Researcher: How does this 63-residue minibinder sit on its target, a YiiD C-terminal domain-containing protein from Nocardia?

Target: MPKSPPALAELPERQLIEVINAGIEHTIPPMHGLGIHLVELTARRAVAVAPLAGNANHLGTMYAATIFGAAEMLGGALFFPRFDPQRYYPTVKSLQIDYHRPATSDIRATAEFDDATWARLPVELAAAGKVEFVLAAKVTDDTGTVVATTSGIYQIRSR

Starting design: MRRLLKRYAHRLKVDGADGNIYDATAYPLIVQDPRGRVGVVTSLLYEQSDETAEEHIRRILAQ

Computed backbone of the complex, before any changes:
Amino acid sequence: MPKSPPALAELPERQLIEVINAGIEHTIPPMHGLGIHLVELTARRAVAVAPLAGNANHLGTMYAATIFGAAEMLGGALFFPRFDPQRYYPTVKSLQIDYHRPATSDIRATAEFDDATWARLPVELAAAGKVEFVLAAKVTDDTGTVVATTSGIYQIRSR
Amino acid sequence: MRRLLKRYAHRLKVDGADGNIYDATAYPLIVQDPRGRVGVVTSLLYEQSDETAEEHIRRILAQ
Repeated sequence: MPKSPPALAELPERQLIEVINAGIEHTIPPMHGLGIHLVELTARRAVAVAPLAGNANHLGTMYAATIFGAAEMLGGALFFPRFDPQRYYPTVKSLQIDYHRPATSDIRATAEFDDATWARLPVELAAAGKVEFVLAAKVTDDTGTVVATTSGIYQIRSR
Repeated sequence: MRRLLKRYAHRLKVDGADGNIYDATAYPLIVQDPRGRVGVVTSLLYEQSDETAEEHIRRILAQ
């Protein structure tokens, strides 16, 4: 009997993360080279990390672009658990970052859809063939202190 | 095309909800719309598929 393999969005979380991180390595080598990678991904929440090692200046603080990259990639990552890449693609329109404190450890960048956005995206995308959303992210150090925050405007568009 | 297929290919074994294990290759591809906006899409090609890797990538990029 023929088997029915899963669509990309139907992969278990661990394997979806594996595929996305491999994609970053192949398509965005500078981001991979900084050690930025996804560690959690559900339909509502994404978390990426980046190491201090290799990203610190002589004062032991993380390079601002590494912090930015960890936060920026989350909007694109959140596309994959819900939306079909054969029909749609994600893109970033703009992102504002505020740096609150030096990052002196490995970091975690976290983003989560609020309820209204989560509910609106598939409906509006189906109706209009495109949708725009705002995504906030927090970047924390190893003590849980917020070192940076972002607000990004992302789009999902028909291919 | 053959060199690009090797560079972009990521092989994995996928756990299906049916309890089966599937051999797959993931292809992370950059797409660009007519206004120059860029996105990354990832597609899976399963070994049991009748498509070759070249046919799969051509189909994905043509969308």

Modeller: Its three strands lie against the target's helical residues E18, V19, A22 and H26 and the loop around P5 and P6. Its helix reaches target Q86 and R159. All structures and binding outcomes here are computed, not measured. Each variant is compared with the template, the best design so far.

Researcher: Might the N20→L/D33→F variant be expected to bind more poorly?

Modeller: Yes, far more poorly, with no reliable pose. Binder N20 only grazes target K3, but D33 on strand 2 hydrogen-bonds to target Y89 and forms a salt bridge with R157. Phenylalanine can do neither, although either mutation could be responsible.

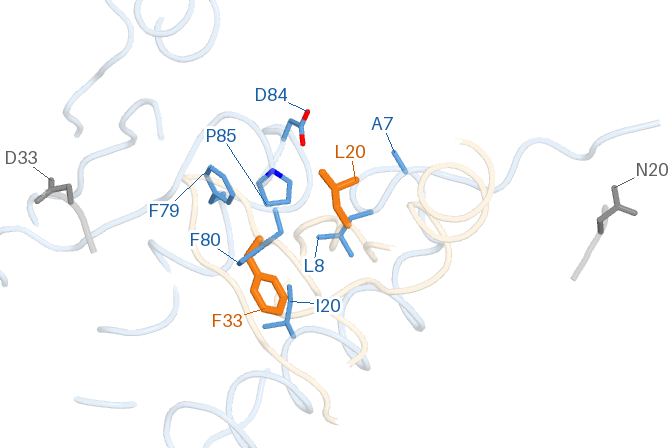
N20→L/D33→F laid onto the template's pose near target L8, F80 and P85, with old side chains gray, new ones orange and target residues blue. In every panel, a dashed line is a polar contact in that particular model; a bond that most other predictions lack is treated as absent in the text.

Researcher: Can R7→S/Q48→I be regarded as beneficial?

Modeller: No, it is predicted to be inconsequential. Binder position 7 loses its backbone hydrogen bond to target H26, while loop residue 48 rests on target P5 either way. The template stays.

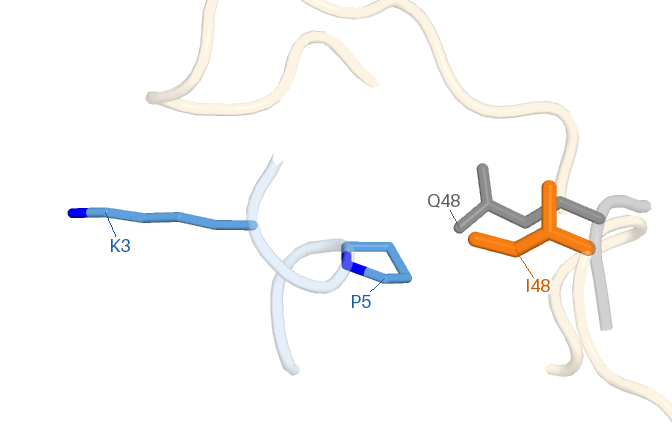
Q48→I beside target K3 and P5.

Researcher: Does Y8→H/T42→I give the target a stronger partner?

Modeller: Yes, a stronger one is predicted, and it becomes the template. Either ring at binder position 8 lies against target H26. On strand 3, I42 keeps threonine's contacts with target L8 and V19 and adds I20 and F80. Fuller hydrophobic packing may help, though this pair cannot separate the mutations.

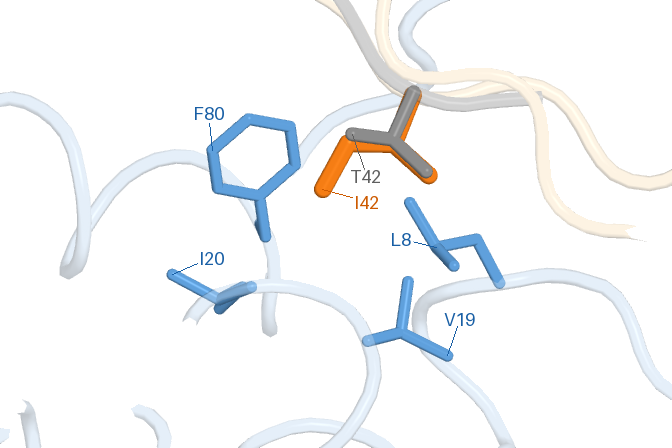
T42→I among target L8, V19, I20 and F80.

Researcher: Say we engineer in A26→G/L61→K. Gain, loss or no real change?

Modeller: A large predicted loss, with no dependable pose. Glycine removes the methyl group that binder A26 sets against target V19 and may loosen strand 2. Helix residue L61 hardly meets target R159, but lysine could bring like charges together. Neither explanation is isolated.

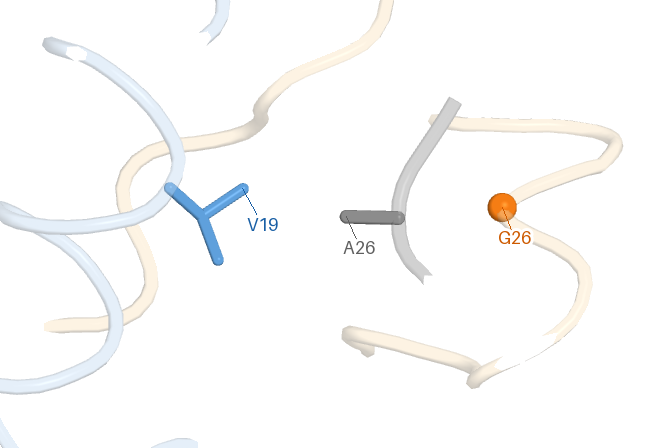
A26→G laid onto the template's pose beside target V19.

Researcher: Should we expect poorer binding from Y46→H?

Modeller: Yes, poorer binding is expected. Both rings on strand 3 contact target P5 and P6 and hydrogen-bond to the P6 backbone, so the contacts don't explain it. Tyrosine's larger face may simply cover prolines better.

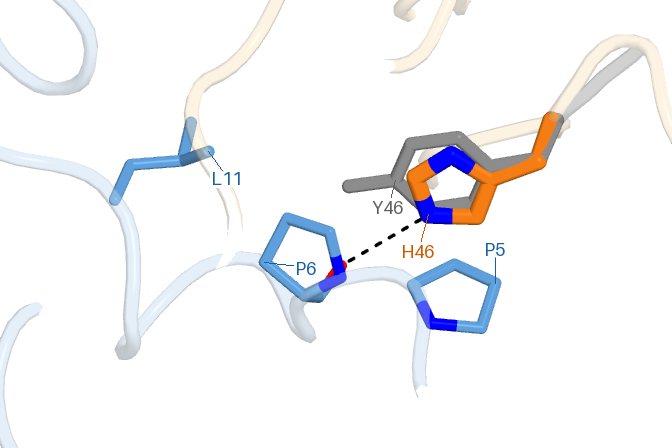
Y46→H beside target P5, P6 and L11.

Researcher: Is L12→V/R37→K beneficial?

Modeller: No, it is predicted to be detrimental. Binder L12 on strand 1 presses against target V19, which valine scarcely reaches. Lysine on strand 3 gives up arginine's packing with target T91 and hydrogen bond to Q155. Either shortening could matter.

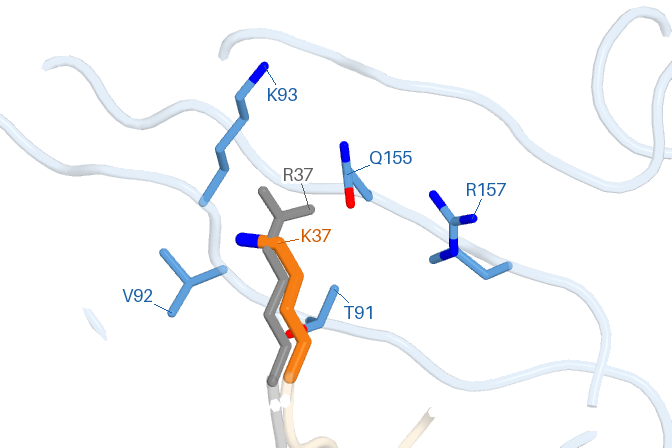
R37→K near target T91, Q155 and R157.

Researcher: Would V14→Q make a stronger partner?

Modeller: No, a much weaker one in the predictions, without a trustworthy pose. Binder V14 on strand 1 nestles against target P6 and L11, a nonpolar patch that probably suits a long, polar side chain poorly.

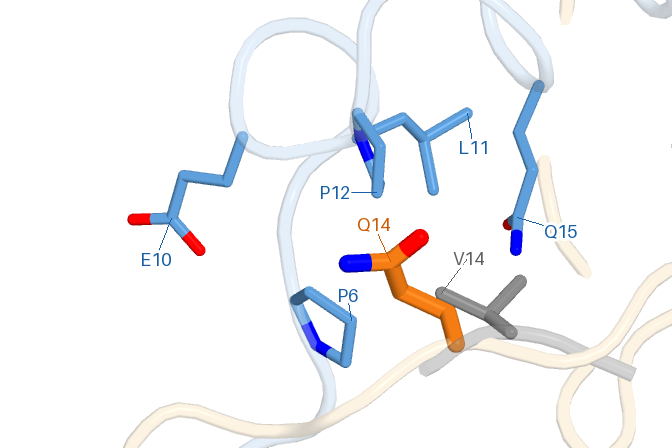
V14→Q near target P6, L11 and Q15.

Researcher: Say we introduce D15→Y. Gain, loss or neither?

Modeller: A predicted loss. Binder D15 on strand 1 makes a backbone hydrogen bond to target Q15, whereas tyrosine only brushes that residue. The bulky ring may shift the strand. It also cannot pair with target R14, as aspartate does in the starting design.

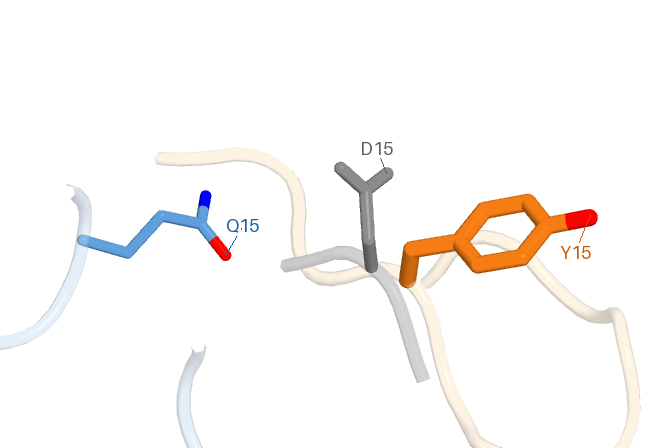
D15→Y beside target Q15.

Researcher: Might I60→V bind more poorly?

Modeller: No, binding should be similar. This binder helix position loses its packing against target Q86 but keeps the backbone hydrogen bond to R159, so the extra carbon seems dispensable. The template is unchanged.

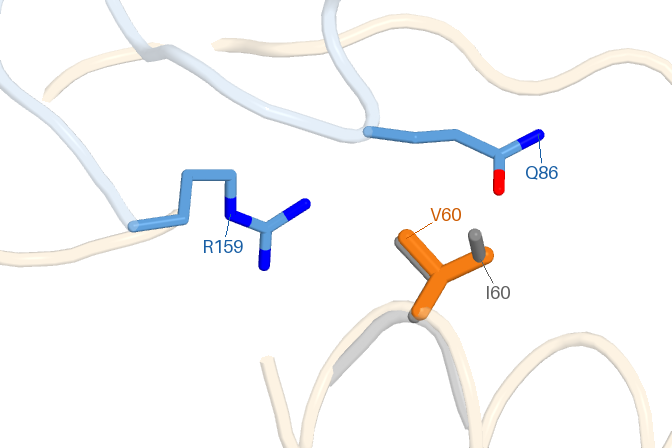
I60→V near target Q86 and R159.

Researcher: Can the reversion I42→T be considered helpful?

Modeller: No, it is modelled as detrimental. Threonine still touches target L8 and V19 but loses I20 and F80. Binder H8 stays in place, so this comparison shows isoleucine itself contributing in this template, probably by filling that hydrophobic patch.

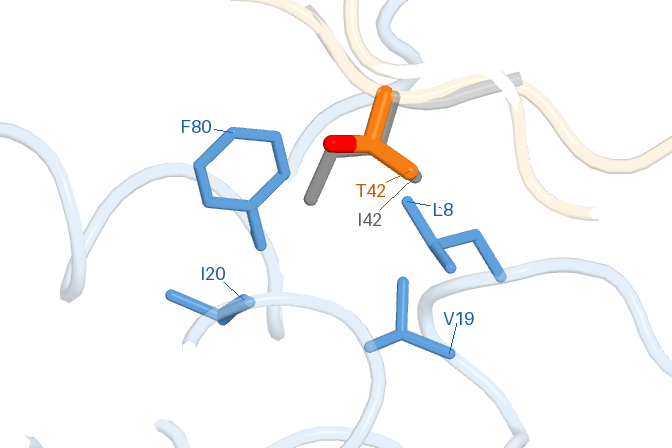
I42→T among target L8, V19, I20 and F80.

Researcher: Does V38→P/I42→K offer the target a stronger partner?

Modeller: No, a far weaker one is predicted, and no convincing pose emerges. Binder V38 makes a backbone hydrogen bond to target T91, and proline lacks an amide hydrogen and disrupts strands. Lysine puts a charge where I42 meets target L8, V19, I20 and F80. Either could be enough.

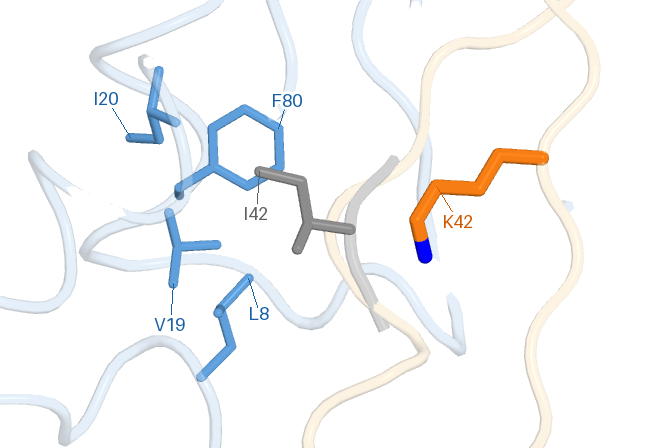
I42→K laid onto the template's pose among target L8, V19, I20 and F80.

Researcher: Suppose we build in P28→F. Gain, loss or no real change?

Modeller: A predicted gain, giving a new template. Binder P28 on strand 2 touches target G23, H26 and T27. Phenylalanine leaves T27 but spreads across V19, A22, G23 and H26, where the small alanine and glycine plausibly leave room for a ring. The gain comes despite lost backbone hydrogen bonds from strand 1 to target Q15 and H26.

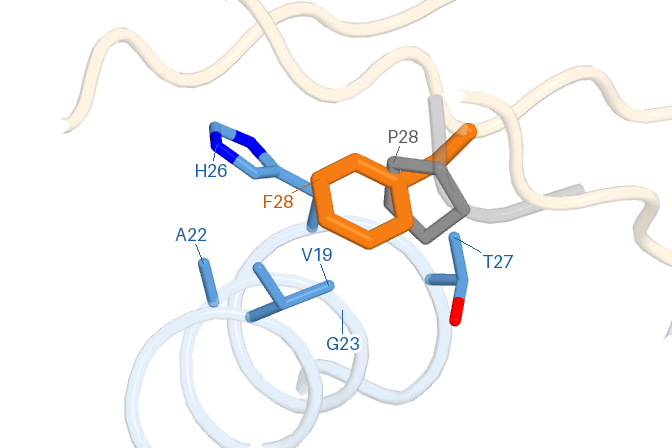
P28→F against target V19, A22, G23, H26 and T27.

Researcher: Might L12→F be expected to weaken binding?

Modeller: No, it should be similar. Phenylalanine keeps leucine's contacts with target Q15 and V19 and trades E18 for L11. Either large hydrophobic side chain seems to serve, and L12 stays.

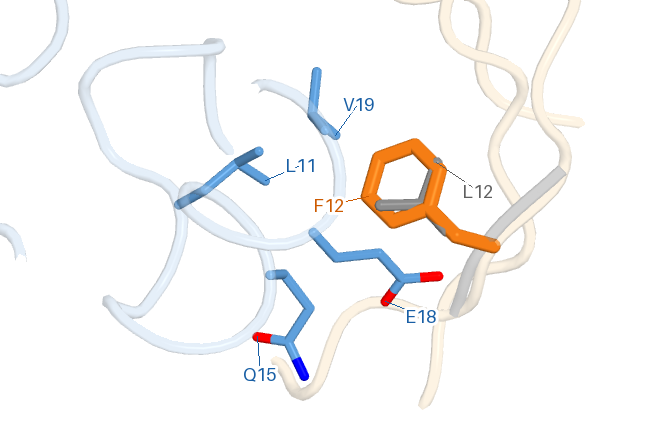
L12→F near target L11, Q15, E18 and V19.

Researcher: Is A9→S an advantage?

Modeller: No, it is computed to be inconsequential. Binder A9 on strand 1 lies at the fringe of target H26. Serine gains a backbone hydrogen bond to that residue with no apparent benefit, so it isn't kept.

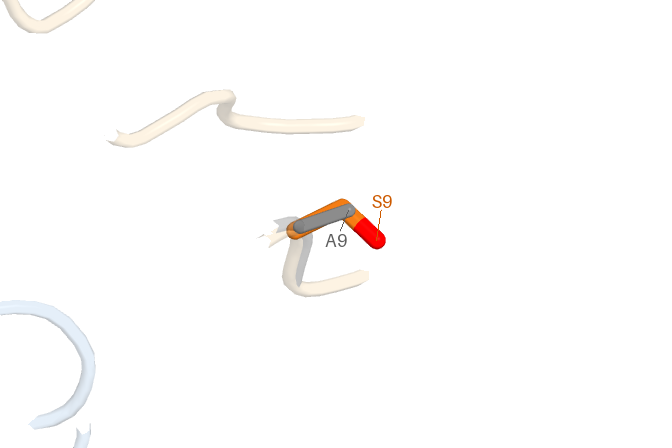
A9→S, with no target residue close enough to be drawn.

Researcher: Would Q63→H give a stronger partner?

Modeller: No, an equivalent one is predicted. The binder's terminal glutamine only skims target Q86 in this template, and histidine makes no lasting contact, so little seems at stake. Q63 stays.

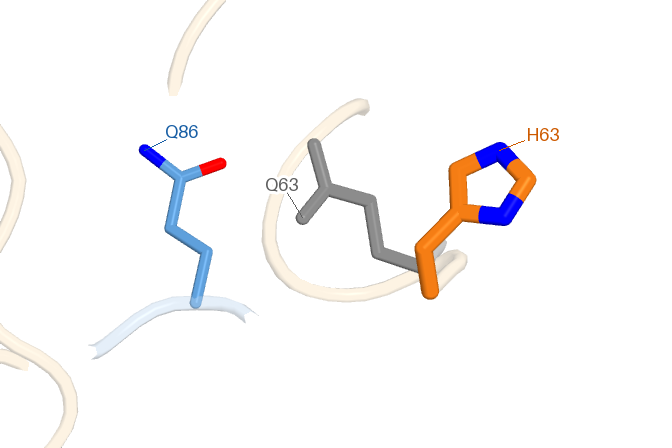
Q63→H near target Q86.

Researcher: Say we put in H8→F. Gain, loss or neither?

Modeller: No real change is expected. Phenylalanine lies against target H26 as histidine does, and also reaches T27. This strand 1 site appears to accept either ring, and the template keeps H8.

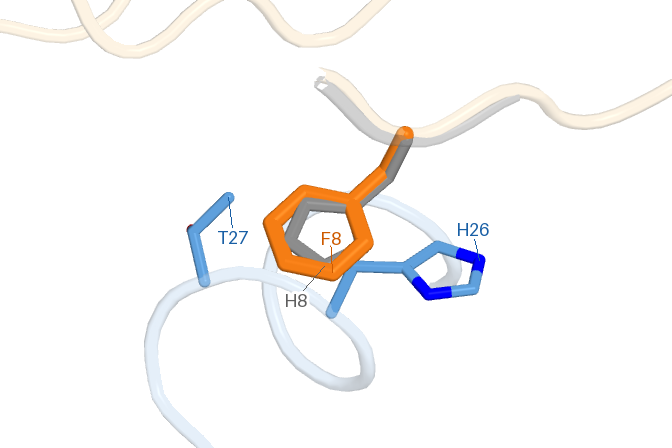
H8→F beside target H26 and T27.

Researcher: Might I42→T bind more poorly in the present template?

Modeller: No, it should bind better, and it becomes the template. With binder F28 present, I42 contacts target L8 and F80 but no longer V19 or I20, while threonine contacts L8 and P85. The same reversion is unfavorable alongside P28, so F28, now covering target V19, may alter the fit enough to favor a smaller residue.

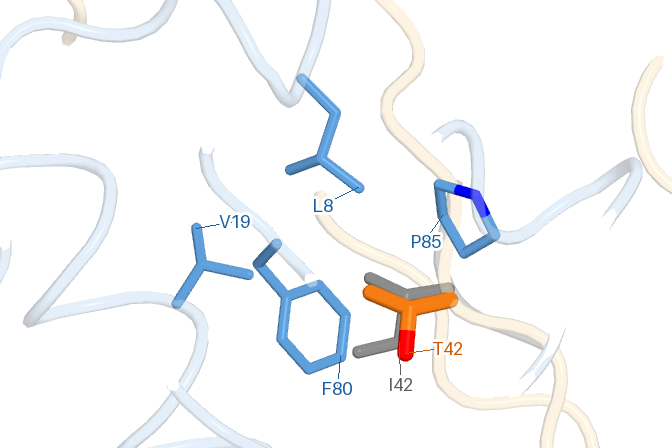
I42→T near target L8, V19, F80 and P85.

Researcher: Can L12→R be regarded as beneficial?

Modeller: No, it is predicted to be strongly detrimental. Arginine forms a salt bridge with target E18, but binder H10 loses its hydrogen bond and packing there, and binder A26 loses target V19. The new charge pair apparently costs more than it supplies.

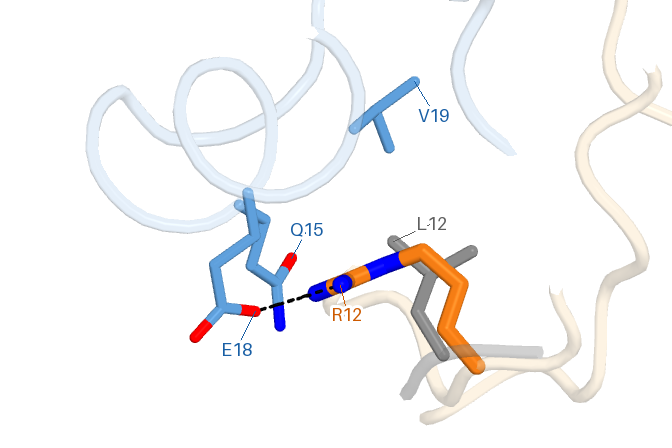
L12→R near target Q15, E18 and V19.

Researcher: Which design is best overall, and what does this target want?

Modeller: The best carries Y8→H/P28→F, with position 42 back at threonine. It is predicted to bind far better than the starting design, with a confidently modelled interface.

Final design: MRRLLKRHAHRLKVDGADGNIYDATAYFLIVQDPRGRVGVVTSLLYEQSDETAEEHIRRILAQ

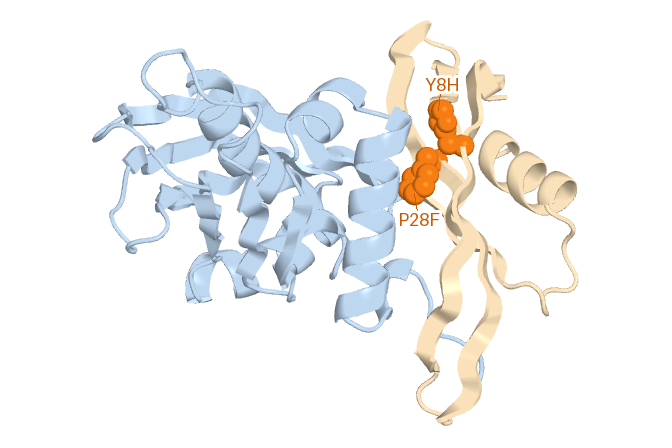
The whole final complex, with the target pale blue, the binder pale orange and side chains that differ from the start as orange spheres.

Modeller: The predictions favor nonpolar cover for the target's helix and proline-rich loop. That means phenylalanine at binder position 28 over target V19 to H26, leucine or phenylalanine at 12 against V19, valine at 14 against P6 and L11, and tyrosine at 46 over P5 and P6. Position 42 depends on its surroundings, preferring isoleucine with P28 and threonine with F28. Binder H10 and D15 supply polar partners for target E18, R14 and Q15, while positions 8, 9, 60 and 63 tolerate the substitutions tried.

The predictions argue against arginine at binder position 12, glutamine at 14, tyrosine at 15 and histidine at 46. Glycine or proline in the strands, lysine at 42 and removal of D33 are suspect too, although each appears only in a paired variant.